# Antibody Fv variants against a bacterial cyclase

The target is a bacterial cyclase.

Target sequence: MQVTAKVTIQNATYEAWYDFFLSYADRRGNFVKNEKVEKISSNEAKVSFEIIDLEGLTELSASKEIIEKEAEMGVATEII

Starting Fv, with each chain numbered sequentially: VH: QITLKESGPTLVKPTQTLTLTCTVSGFSDDDPSIHWIRQPPGKALEWLGVIPNPRFKLYNAAFMSRLTITKDNSKNQVVLTMNNMDPVDTATYYCARQGTNDWYFEYWGQGTLVTVSS VL: DIQMTQSPSSLSASVGDRVTITCKASQDIDDELAWYQQKPGKAPKLLIYDADTLETGVPDRFSGSGYGTDFTFTISSLQPEDIATYFCQQYKISPLTFGQGTKLEIK

The two are predicted to dock like this:
Amino acid sequence: MQVTAKVTIQNATYEAWYDFFLSYADRRGNFVKNEKVEKISSNEAKVSFEIIDLEGLTELSASKEIIEKEAEMGVATEII
Amino acid sequence: QITLKESGPTLVKPTQTLTLTCTVSGFSDDDPSIHWIRQPPGKALEWLGVIPNPRFKLYNAAFMSRLTITKDNSKNQVVLTMNNMDPVDTATYYCARQGTNDWYFEYWGQGTLVTVSS
Amino acid sequence: DIQMTQSPSSLSASVGDRVTITCKASQDIDDELAWYQQKPGKAPKLLIYDADTLETGVPDRFSGSGYGTDFTFTISSLQPEDIATYFCQQYKISPLTFGQGTKLEIK
């Protein structure tokens, strides 16, 4: 199922968030495909992707490292 | 043998909060993908959502402002909470399990009719 | 949201007839479409997924076809037990959406 999400970034720039987002691209690629990222502003992005393994994506997104880094950057994700 | 069963109140007054519980049995205890889906009388099914984890909510945008889906740590329950109920929310509510890696539903509960009226 | 439009809304046919129901998506959904049977007072039953693949245990008189936006569901020889409402579901793009259904009756 293809999903589109709005990403808001309160405590960092888009570029800092995008570098972090890319650092997990290989791991994410096991669970999603056809990923596209659009910069909306310095603190907003739109991400779309197809979920191919929901359980794996769920486990990755719940990892302590990702949770802590997103909290540091003030990242909020909303499905649109 | 996988089974799903919805339980909760069958009558709710306007403005009240609905809480429904889906009890899942006969499946592996690792995080089944259980969705909530409703069917208003004589109308199409409406997908409400699924919650893979607390930080990743897959809700239908039409309901997301008043919808919460949670997993109970007793591991066999998925709970639907819907705030500010209205007569138009009268429907049969189903829990259903998606297929492995696919977003269609092989297993359904029997459904529970929820009537919203004064 | 992707709208799923079914035709016809109701249908009357005789035992042994070939029955055809169509489903149109408002956007391209490739083959990510399922068909369900729902009898009165019961939960939906999955019949077909990926537009043309029969679910295990479903009789082969049921079939599906289509790709993109136009999909067809067929019962090759209608049986008395096939009285139900039939509807499609797309699962390519969130939110998941359903057709309103086709009520099938026996003459």

All structures and binding outcomes here are computer predictions, not measurements.

## 1. Heavy Asp30Ser and Asp31Tyr

With heavy Asp30Ser and Asp31Tyr, the design scores far above the start and becomes the working design. Heavy Asp31 only grazes target Glu55, whereas the tyrosine rests against target Thr58. Position 30 has no lasting contact in either form. The new packing and the removal of negative charge near Glu55 may both help, but their effects are not separated.

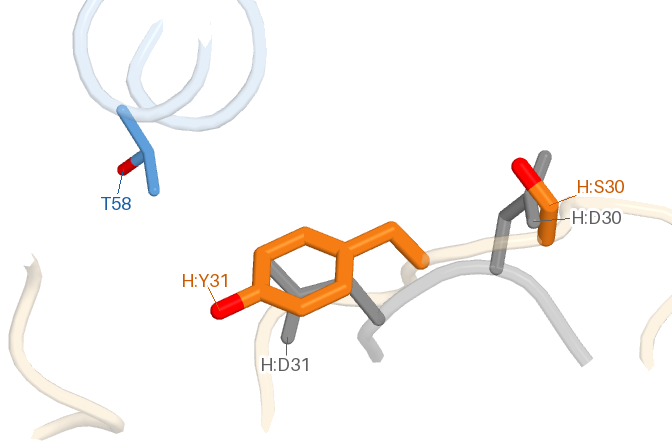
Heavy Asp30Ser and Asp31Tyr with target Thr58, showing old side chains in gray, new ones in orange and the target in blue. Throughout, dashed lines are the polar contacts of just the one model drawn; the discussion ignores those that don't recur across predictions.

## 2. Light Lys92Asp

Light Lys92Asp makes a far poorer predicted binder than the working design. Its backbone hydrogen bond to target Gln2 survives, but heavy Asn53 and Pro54 lose some packing. The charge reversal may be to blame, since the light chain already holds Glu32 near target Glu50.

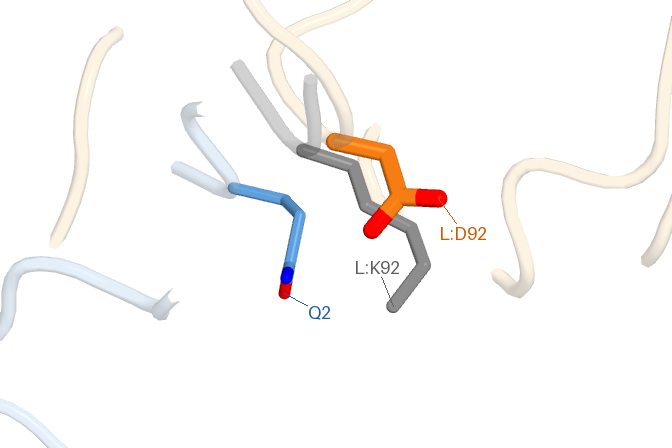
Light Lys92Asp beside target Gln2.

## 3. Heavy Tyr31Leu

Predicted affinity falls sharply with heavy Tyr31Leu. The leucine gives up the tyrosine's contact with target Thr58 and only brushes target Glu55. A shorter aliphatic side chain probably cannot reach the same part of the helix.

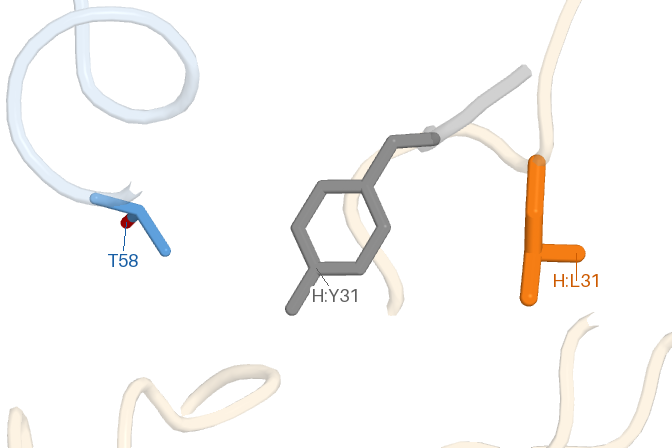
Heavy Tyr31Leu with target Thr58.

## 4. Heavy Asn53Thr and Phe56Trp

Heavy Asn53Thr with Phe56Trp scores below the working design. Both positions keep their target partners: Thr58 and Ser61 for residue 53, and Leu57, Thr77 and Ile79 for residue 56. Heavy Thr100 loses touch with target Asp53, but the contacts offer no clear explanation.

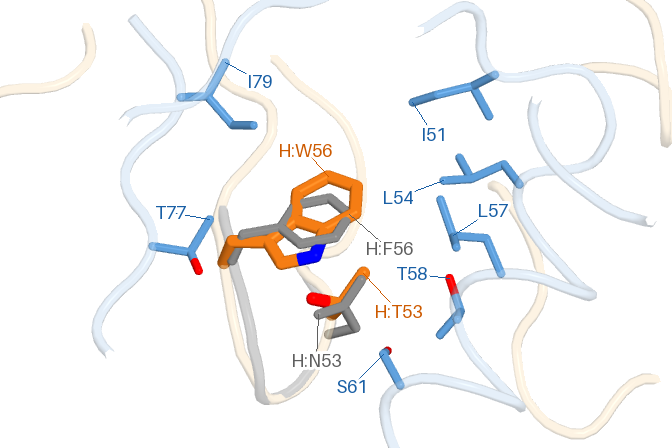
Heavy Asn53Thr and Phe56Trp among target residues including Leu57, Thr58, Ser61, Thr77 and Ile79.

## 5. Heavy Leu58Trp and light Ser94Leu

Combining heavy Leu58Trp and light Ser94Leu is computed to be strongly unfavorable. The tryptophan keeps target Ile79 but trades Met1 for Ile51 and Leu54. Light Leu94 retains the serine's contacts with target Met1 and Gln2 and adds Val3. Meanwhile, heavy Ser33 loses its hydrogen bond to target Glu55, and heavy Val50 leaves target Leu54. The added bulk may shift how the Fv sits.

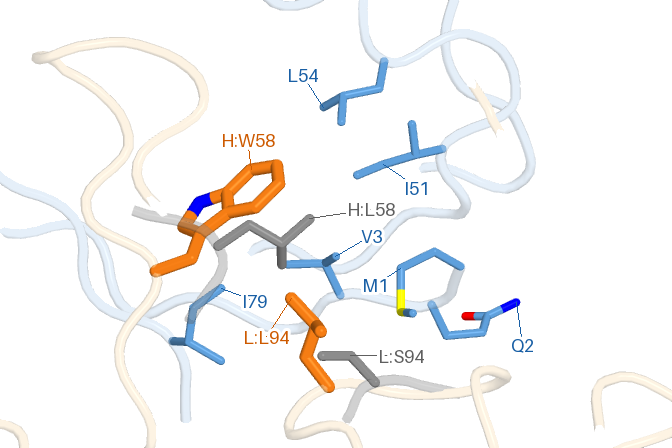
Heavy Leu58Trp and light Ser94Leu with target Met1, Gln2, Val3, Ile51, Leu54 and Ile79.

## 6. Heavy Tyr31Phe

Heavy Tyr31Phe lowers predicted affinity. Like leucine, phenylalanine loses target Thr58 and only skims Glu55, although heavy Ser30 gains a hydrogen bond to that glutamate. A ring alone seems insufficient, which suggests that the tyrosine hydroxyl helps position the side chain.

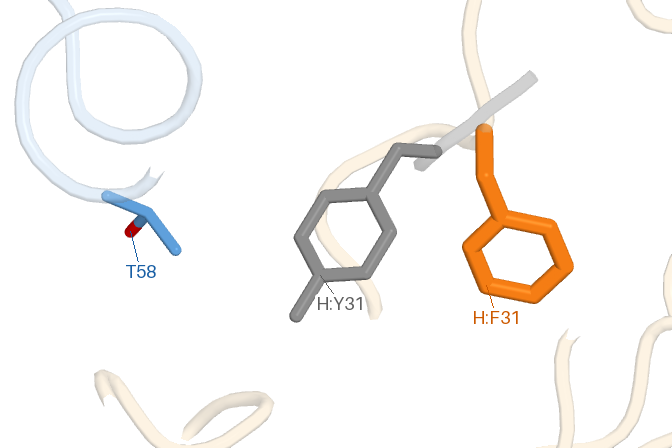
Heavy Tyr31Phe with target Thr58.

## 7. Heavy Asn101Ile and light Ile93Ser

The design carrying heavy Asn101Ile and light Ile93Ser scores far below the working design. Before and after, heavy 101 has only marginal contact with target Ile52 and Asp53, as does light 93 with target Met1 and Gln2. The losses appear elsewhere, including heavy Arg55's hydrogen bond to target Ser61, so the effect may be indirect.

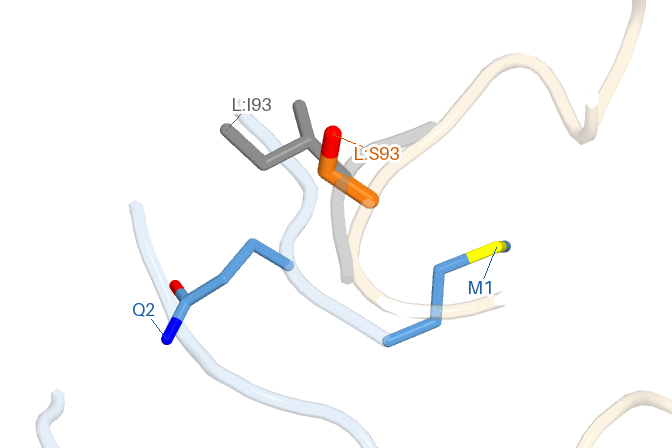
Light Ile93Ser near target Met1 and Gln2.

## 8. Light Ser94Ala

Light Ser94Ala gives a poorer predicted binder. Alanine keeps both the packing against target Met1 and the backbone hydrogen bond to target Gln2, so the local contacts do not explain the drop. Farther away, heavy Pro54 loses target Ala62 and Ile67, and heavy Arg55 loses its hydrogen bond to target Tyr24.

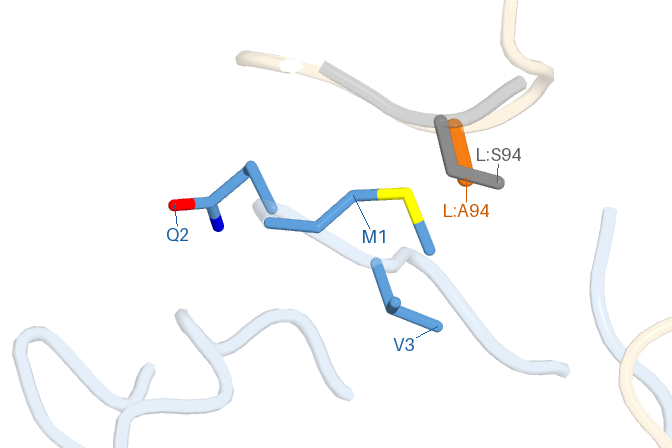
Light Ser94Ala alongside target Met1, Gln2 and Val3.

## 9. Heavy Leu58Phe

With heavy Leu58Phe alone, predicted affinity falls steeply. The ring keeps target Ile79, leaves Met1 and reaches Val3, Ile51 and Leu54. As in the tryptophan design, heavy Ser33 and Val50 lose their holds on target Glu55 and Leu54. An aromatic residue here appears to gain contacts at its neighbors' expense.

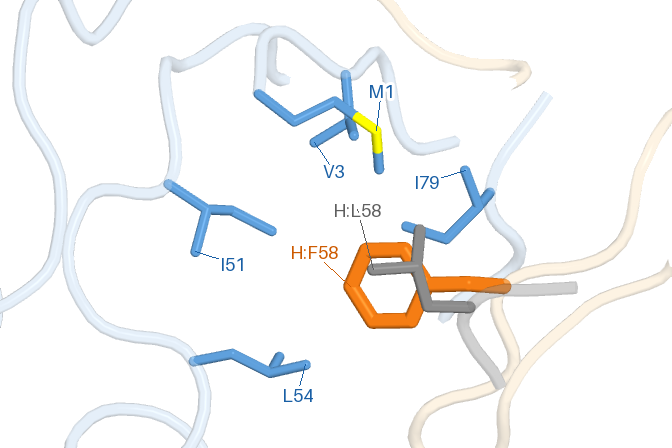
Heavy Leu58Phe with target Met1, Val3, Ile51, Leu54 and Ile79.

## 10. Heavy Ser33Tyr and Lys57Tyr

Together, heavy Ser33Tyr and Lys57Tyr are computed to be unfavorable. Position 33 exchanges a backbone hydrogen bond to target Glu55 for packing against target Leu54. Position 57 stays peripheral, with lysine grazing target Ile79 and tyrosine grazing Thr77 as well. The loss cannot be assigned to either mutation alone.

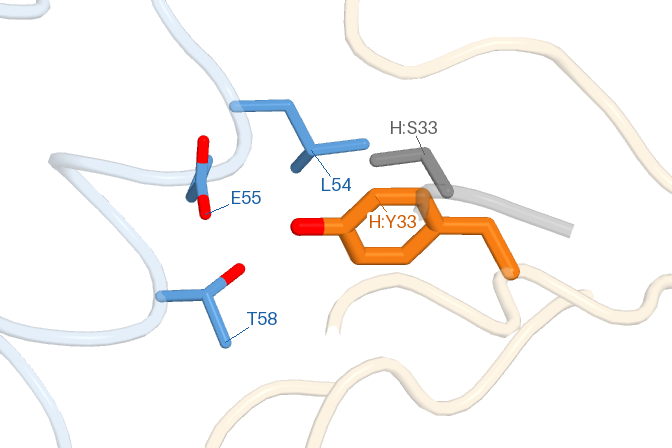
Heavy Ser33Tyr with target Leu54, Glu55 and Thr58.

## 11. Heavy Val50Tyr and light Ile93Leu

Heavy Val50Tyr plus light Ile93Leu yields a much poorer predicted binder. In the working design, heavy Val50 lies against target Leu54, while light Ile93 hardly meets target Met1 and Gln2. The mutant cannot be placed reliably on the target, so crowding by the tyrosine is only a guess.

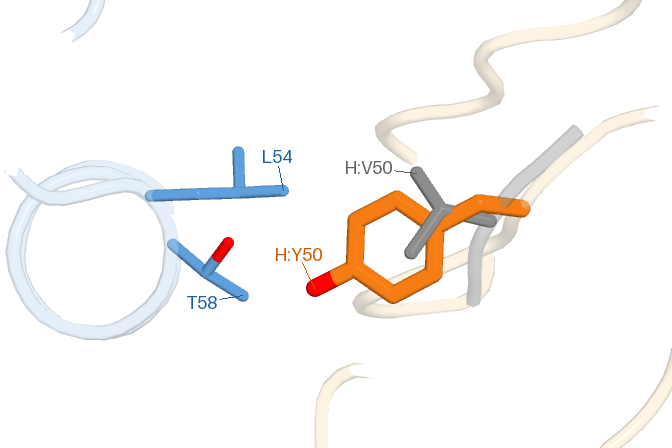
Heavy Val50Tyr with target Leu54 and Thr58.

## 12. Heavy Asn101Val and light Ser94Met

Pairing heavy Asn101Val with light Ser94Met brings a large fall in predicted affinity. Beforehand, heavy Asn101 sits loosely by target Ile52 and Asp53, and light Ser94 engages target Met1 and Gln2. The modelled mutant complex is too uncertain to show what replaces those contacts.

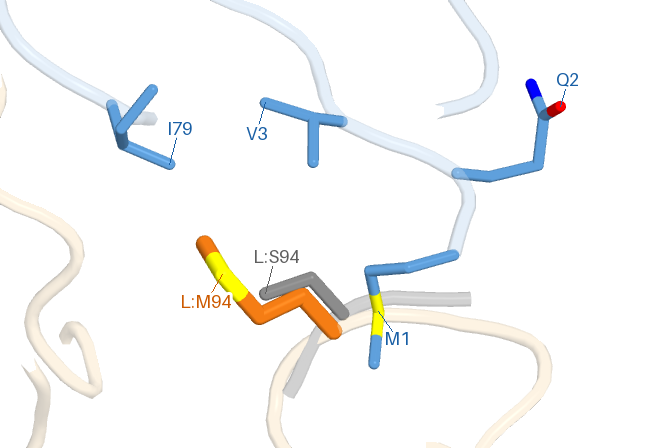
Light Ser94Met with target Met1, Gln2, Val3 and Ile79.

## 13. Heavy Arg55Tyr and light Ser94Val

Heavy Arg55Tyr with light Ser94Val scores far below the working design. The arginine forms a salt bridge with target Glu70, hydrogen bonds to Tyr24 and Ser61, and leans on Ile66. No dependable binding geometry emerges for the mutant. Losing the positive charge is a plausible cause, though a branched valine beside target Met1 and Gln2 may also contribute.

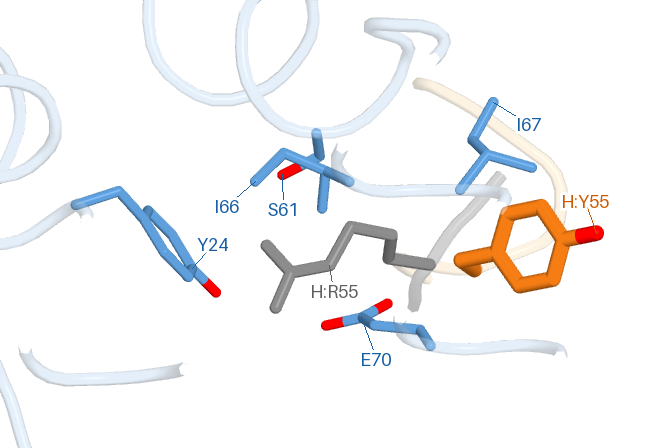
Heavy Arg55Tyr with target Tyr24, Ser61, Ile66, Ile67 and Glu70.

## 14. Heavy Ser33Tyr and Leu58Ile

Heavy Ser33Tyr with Leu58Ile gives a better predicted binder, and both mutations join the working design. Tyr33 again swaps the hydrogen bond to target Glu55 for contact with Leu54, while Ile58 keeps target Ile79 and releases Met1. Heavy Asn53 gains a hydrogen bond to the backbone of target Thr58. Since design 10 also has Tyr33, the difference presumably lies in adding Ile58, keeping Lys57, or both.

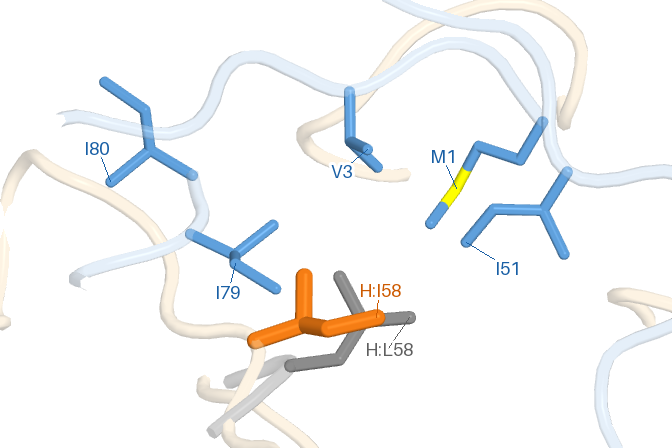
Heavy Leu58Ile with target Met1, Val3, Ile51, Ile79 and Ile80.

## 15. Heavy Trp103Ile and light Ile93His

Introducing heavy Trp103Ile and light Ile93His is computed to be highly unfavorable. The tryptophan spans target Met1, Ile51 and Leu54, whereas isoleucine reaches only Met1. Light His93 makes firmer contact with target Gln2, and light Lys92 gains a salt bridge to target Glu50. Uncovering the hydrophobic patch probably outweighs these gains.

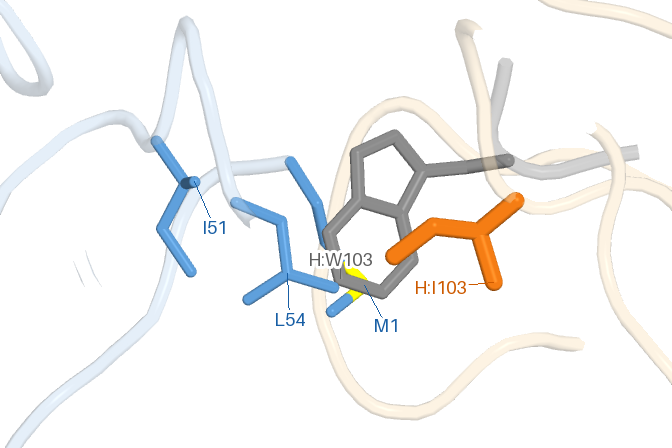
Heavy Trp103Ile with target Met1, Ile51 and Leu54.

## 16. Heavy Pro52Phe

With heavy Pro52Phe, predicted affinity rises, and the mutation is kept. Phenylalanine meets the same target residues as proline, Leu54 and Thr58, while heavy Ile58 gains target Val3 and Ile80. The larger ring may cover the helix more fully, or removing proline may let the loop settle closer.

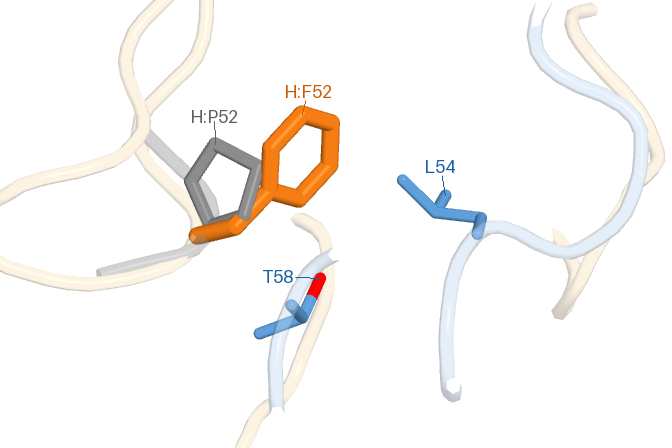
Heavy Pro52Phe with target Leu54 and Thr58.

## What the target wants from a binder

Design 16 is the best predicted binder and scores far above the start. It carries heavy Asp30Ser, Asp31Tyr, Ser33Tyr, Pro52Phe and Leu58Ile, with the light chain unchanged.

Final Fv: VH: QITLKESGPTLVKPTQTLTLTCTVSGFSDSYPYIHWIRQPPGKALEWLGVIFNPRFKIYNAAFMSRLTITKDNSKNQVVLTMNNMDPVDTATYYCARQGTNDWYFEYWGQGTLVTVSS VL: DIQMTQSPSSLSASVGDRVTITCKASQDIDDELAWYQQKPGKAPKLLIYDADTLETGVPDRFSGSGYGTDFTFTISSLQPEDIATYFCQQYKISPLTFGQGTKLEIK

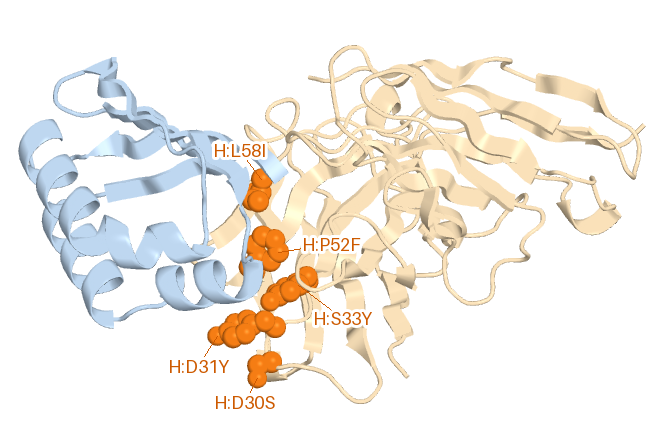
The final complex, with the target in pale blue, the binder in pale orange and side chains that differ from the start as orange spheres.

The predictions favor aromatic cover around target Leu54, supplied by heavy Tyr33, Phe52, Phe56 and Trp103. At heavy 58 they favor an aliphatic side chain facing target Val3, Ile79 and Ile80. Tyrosine is preferred to leucine or phenylalanine at heavy 31, although it has no steady contact in the final model.

Polar contacts surround this core. Heavy Arg55 pairs with target Glu70, and heavy Asn53 hydrogen bonds to target Thr58 and Ser61. Backbone hydrogen bonds link heavy Tyr59 to target Ile79, and light Lys92 and Ser94 to target Gln2.

The predictions argue against an aromatic ring at heavy 58, an acid at light 92, and replacing the small, polar serine at light 94. On the weaker evidence of paired mutations, they also favor avoiding acids at heavy 30 and 31 and keeping heavy Val50, Arg55, Asn101 and Trp103.